# Variants of a minibinder against an AA1-like domain-containing protein

The starting design was a 75-residue minibinder, modelled with a helix and four strands against an AA1-like domain-containing protein from Aspergillaceae.

Target sequence: MQFTITTVLSLLTASVAASPLQTREANQVTFALSNDQSGAYASVNFHADGTDQYLSSLFAGTSVAADGHVLASSAQLTAFPQTVVCTLKNNGVTIDTLTAQHTYVDLDAYAGSAYPINLDGGVINCWA

Starting design: DKRKKREKEARKEAKKIFKEVEKILKKLDKKGEYSLSMNEDFEERASGDYLIFSIYLNRGGVVVGPLFRFRFRIN

The binder's helix laid I17, V21, I24 and L28 against the target's hydrophobic N-terminal segment, from F3 to L12. Its first strand ran along target A100 to D108, its second presented S54 and Y56 to target Q76, and its backbone from G61 to G65 paired with target T78 to Q82.

All structures and outcomes were computed, and none was measured experimentally. Each mutant was made from and compared with the template, the best design up to that point.

## F68L

F68L gave a far better predicted binder and became the template. In the fourth strand, phenylalanine had contacted target F3, V8 and L11, whereas leucine reached only F3. Binder Y34 gained a hydrogen bond to the backbone of target V16. The smaller hydrophobic side chain may have let the target helix settle more comfortably.

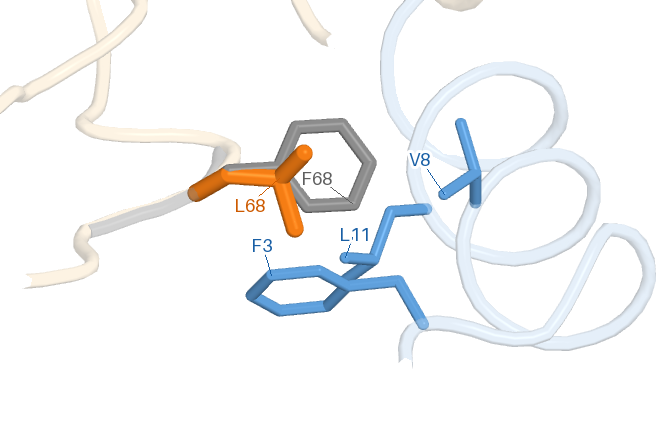
F68L beside target F3, V8 and L11, with the old side chain gray, the new one orange and target residues blue. These views use one predicted model apiece and draw its polar contacts as dashes; only those that persist from model to model count as bonds in the text.

## G65S

The G65S mutant ranked far lower. This loop glycine had formed a backbone hydrogen bond with target T78, and with serine the binder could not be placed reliably. A side chain probably crowded the pairing or disfavored a conformation that glycine adopts easily.

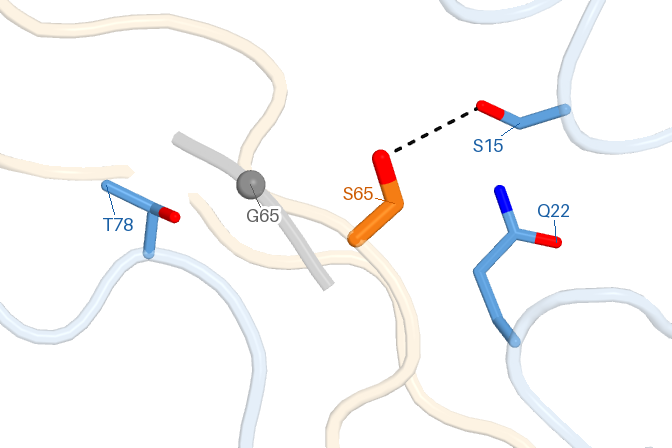
G65S with target S15, Q22 and T78.

## L28Y and R69K

Together, L28Y and R69K made a much poorer predicted binder, with no dependable docking. Helix residue L28 had rested against target L9 and L12, and fourth-strand R69 had hydrogen-bonded to target Q76. Either tyrosine's bulk or lysine's shorter reach could have been responsible.

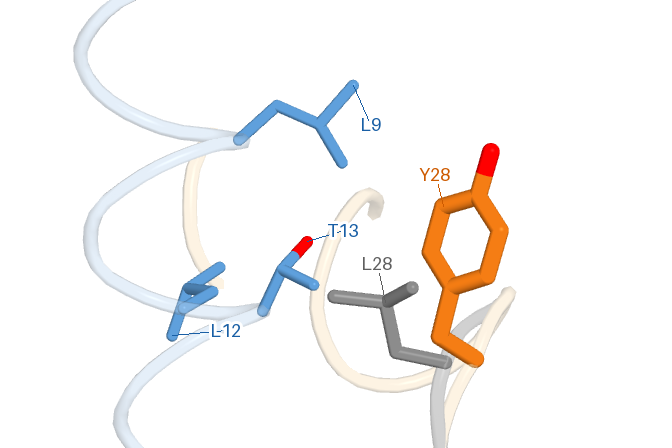
L28Y, overlaid on the template's pose, with target L9, L12 and T13.

## L28R and F72Y

Pairing L28R with F72Y lowered the ranking sharply and left the complex uncertain. Arginine put a charge where leucine had met target L9 and L12, a likely mismatch. Fourth-strand F72 had made no consistent target contact, but an effect of its new hydroxyl on the binder's fold could not be excluded.

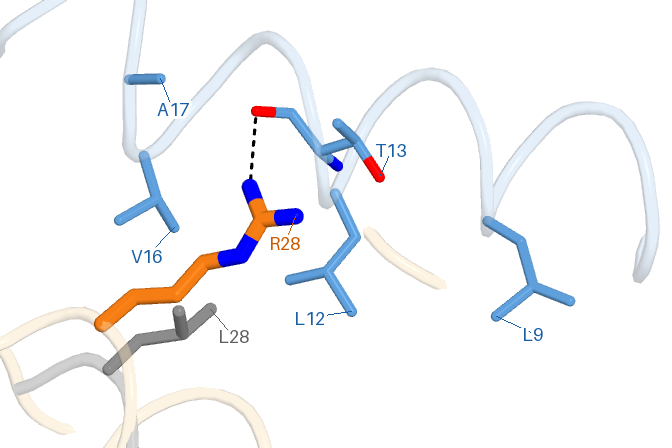
L28R with target L9, L12, T13, V16 and A17.

## F42E

F42E ranked far below the template, and its position on the target was unresolved. First-strand F42 had only grazed target D106, so its contacts did not explain the drop. The edit created an unbroken acidic run from binder E40 to E44, which may have destabilized the strand or repelled nearby target aspartates.

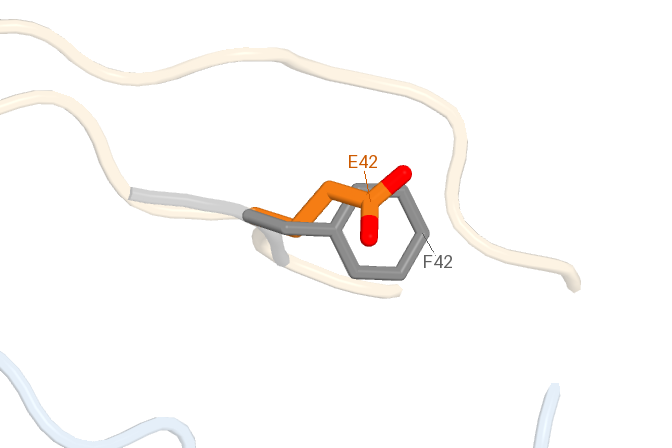
F42E, overlaid on the template's pose, with no target residue near enough to draw.

## F70M

F70M left the ranking essentially unchanged and was not kept. This fourth-strand position lost its steady contact with target F3. Elsewhere, binder R59 met target L21, while binder L28, E43 and R69 drew away from target L9, D36 and Q76, respectively. The aromatic ring appeared dispensable.

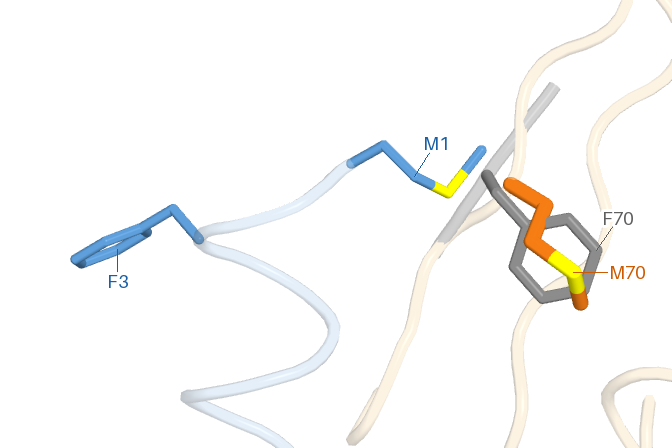
F70M with target M1 and F3.

## F42E and G65A

The mutant carrying F42E and G65A was a far poorer predicted binder and had no well-defined placement. Position 42 had brushed target D106, and G65 had paired with target T78. Alanine may have hindered that pairing, but F42E alone had already caused a large drop.

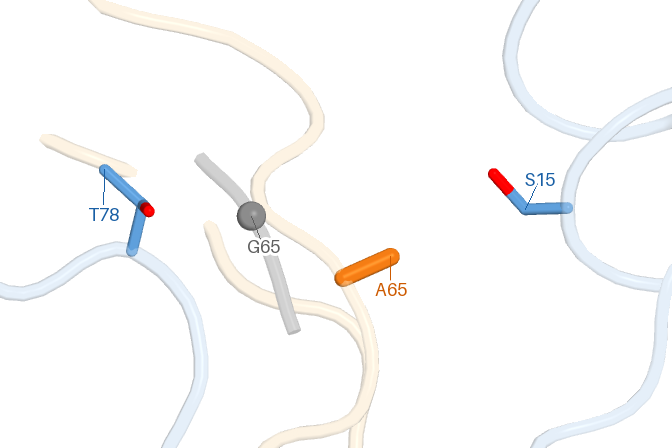
G65A, overlaid on the template's pose, with target S15 and T78.

## E43G and E44R

With E43G and E44R in the first strand, the design ranked much lower. Glycine removed a charge clash with target D36, but also the hydrogen bond to target Y104 and most of the contact with D106. R44 kept the backbone bond to target D106 and lost contact with A111. The salt bridge from binder R45 to target D106 disappeared, as did the bond from binder Y34 to target V16. Glycine may have loosened the strand, although neither edit was tested alone.

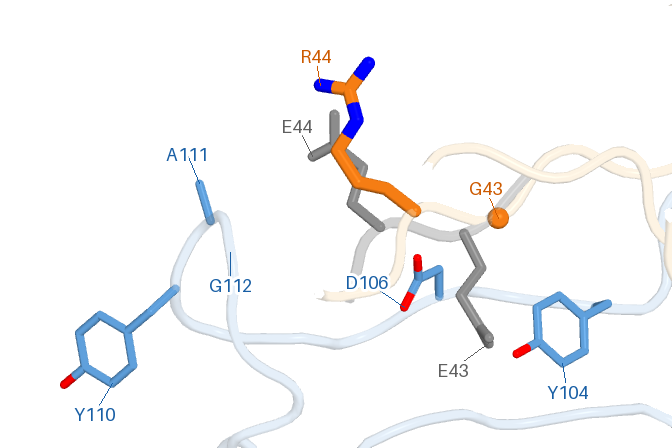
E43G and E44R with target Y104, D106, Y110, A111 and G112.

## R45K and V62E

Predicted binding was far poorer with R45K and V62E, and no reliable complex emerged. First-strand R45 had formed salt bridges with target D36 and D106, which lysine's single amino group might span less well. Third-strand V62 had lightly touched target F80 and P81, nonpolar neighbors for a glutamate. The two effects could not be separated.

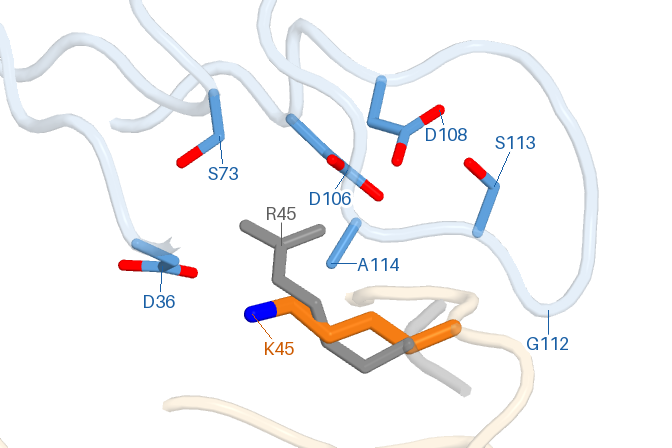
R45K, overlaid on the template's pose, with target D36, S73, D106, D108 and A114.

## F42E and E44K

Combining F42E with E44K produced a better predicted binder, and both edits joined F68L in the template. E42 still only grazed target D106, and K44 kept the backbone bond to it. Position 44 lost contact with target A111, and binder Y34 lost its bond to target V16, so the contacts did not explain the gain. Because F42E alone had ranked far lower, E44K was what made the difference in that background, perhaps by interrupting the acidic run and pairing with E42 on the same face of the strand.

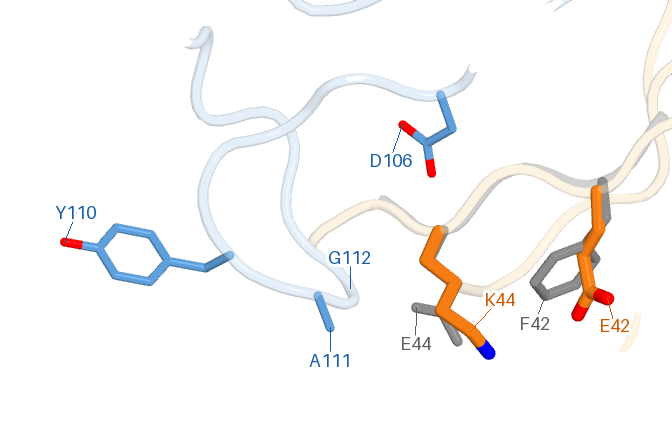
F42E and E44K with target D106, Y110, A111 and G112.

## Y56T and V63Y

Y56T with V63Y ranked far lower, and the binding geometry became uncertain. Second-strand Y56 had hydrogen-bonded to target Q76, T103 and the L77 backbone while leaning on F80. Third-strand V63 had paired with the backbone of target F80 and lain against F80 and Q82. Threonine was probably too short to replace tyrosine, though a ring at 63 may also have crowded the site.

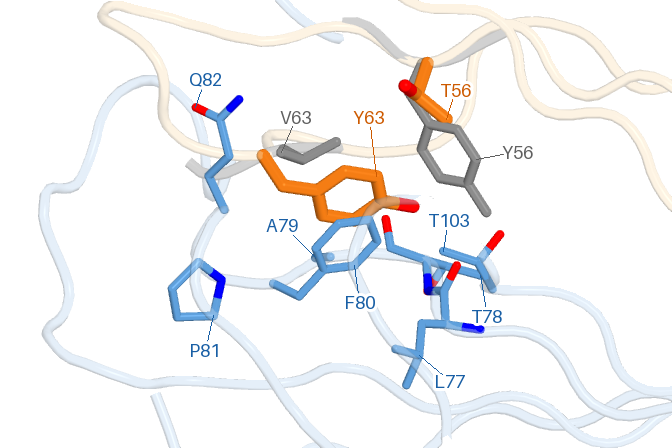
Y56T and V63Y, overlaid on the template's pose, with target L77 to Q82 and T103.

## E43K and L67Y

A much poorer predicted binder resulted from E43K and L67Y, with no trustworthy placement. E43 had hydrogen-bonded to target Y104, and fourth-strand L67 had contacted target L12. Lysine might have suited nearby target D36, but losing the bond or enlarging the hydrophobic residue seemingly outweighed any benefit.

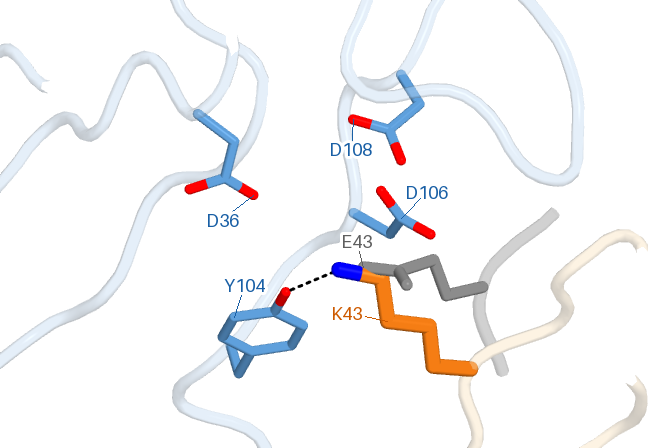
E43K with target D36, Y104, D106 and D108.

## I17T

I17T fell far below the template and could not be docked with confidence. This helix isoleucine had lain against target F3. The smaller, polar threonine presumably made a poor partner for the aromatic ring, or weakened the binder's own packing.

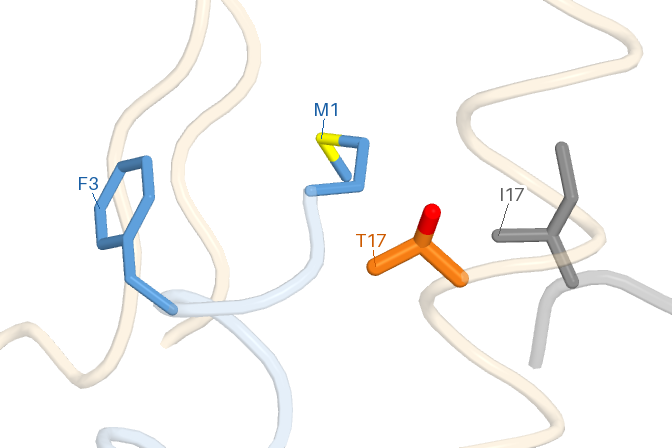
I17T with target M1 and F3.

## K44A

The K44A mutant was a far poorer predicted binder, and its orientation was undetermined. K44 had bonded to target D106 through its backbone, which alanine could also do. The drop therefore suggested that lysine's charge mattered, plausibly to offset binder E42.

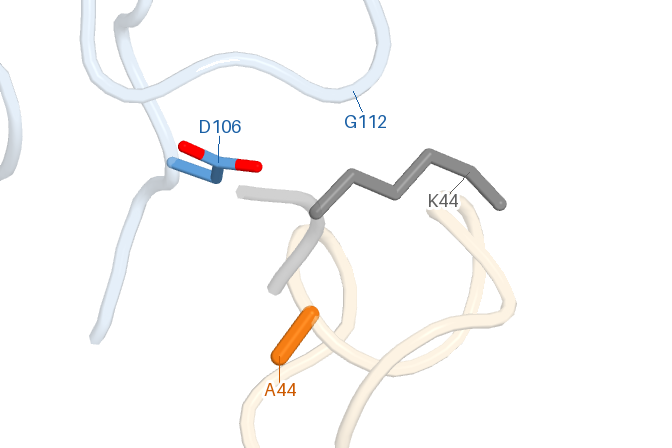
K44A, overlaid on the template's pose, with target D106 and G112.

## I17V

I17V ranked about level with the template and was not carried forward. Valine preserved the contact with target F3, while the like-charge neighbor of binder E43 shifted from target D36 to D106. Since valine and threonine are similar in shape, hydrophobicity appeared to matter more than size here.

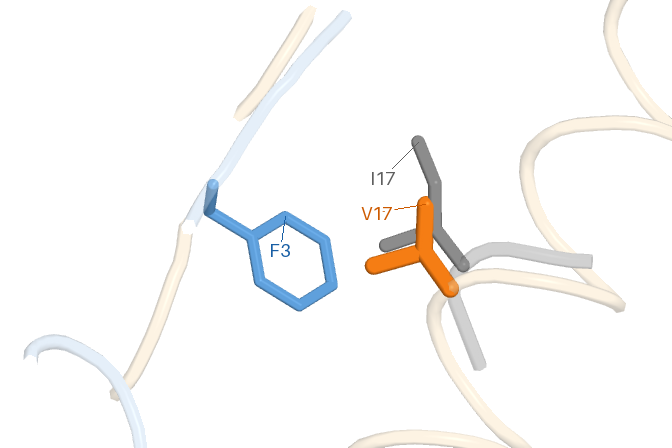
I17V with target F3.

## D41F and V62E

D41F together with V62E ranked much lower and gave no reliable arrangement. First-strand D41 had contacted target Y104 and hydrogen-bonded to target H102, a bond that phenylalanine's side chain cannot form. V62 had made glancing contact with target T23, F80 and P81. Both mutants containing V62E fared poorly, but each carried another edit, leaving its role open.

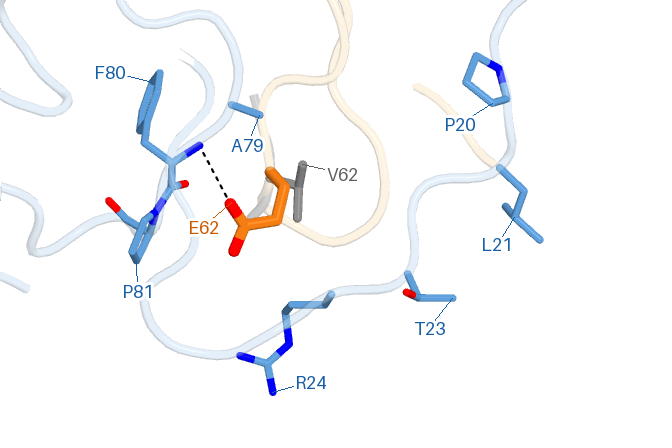
V62E with target P20, L21, T23, R24, A79, F80 and P81.

## F68L, F42E and E44K combined

The best design carried F68L, F42E and E44K. It was a far better predicted binder than the start, and its interface was modelled with confidence.

Final design: DKRKKREKEARKEAKKIFKEVEKILKKLDKKGEYSLSMNEDEEKRASGDYLIFSIYLNRGGVVVGPLLRFRFRIN

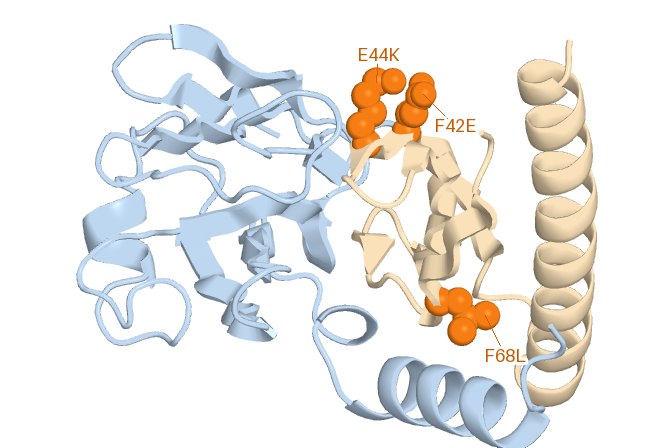
The final complex, with the target pale blue, the binder pale orange and the side chains changed by F68L, F42E and E44K as orange spheres.

The predictions favored hydrophobic side chains facing the target's N-terminal segment, supplied by binder positions 17, 21, 24, 28, 67 and 68. Leucine was preferred to phenylalanine at 68, and either isoleucine or valine served at 17. Binder G61, V63 and G65 carried the backbone pairing, while S54, Y56 and R69 offered hydrogen bonds to target Q76.

Along the binder's first strand, the favored design kept polar N39, D41 and E43 for hydrogen bonding, and R45 for target D36, D106 and D108. Glutamate at 42 was tolerated only alongside lysine at 44. The predictions argued against a polar residue at 17, a side chain at 65 and an uninterrupted acidic first strand. Less certainly, because the edits came in pairs, they disfavored bulk or charge at 28, glutamate at 62 and replacement of D41, E43, R45 or Y56.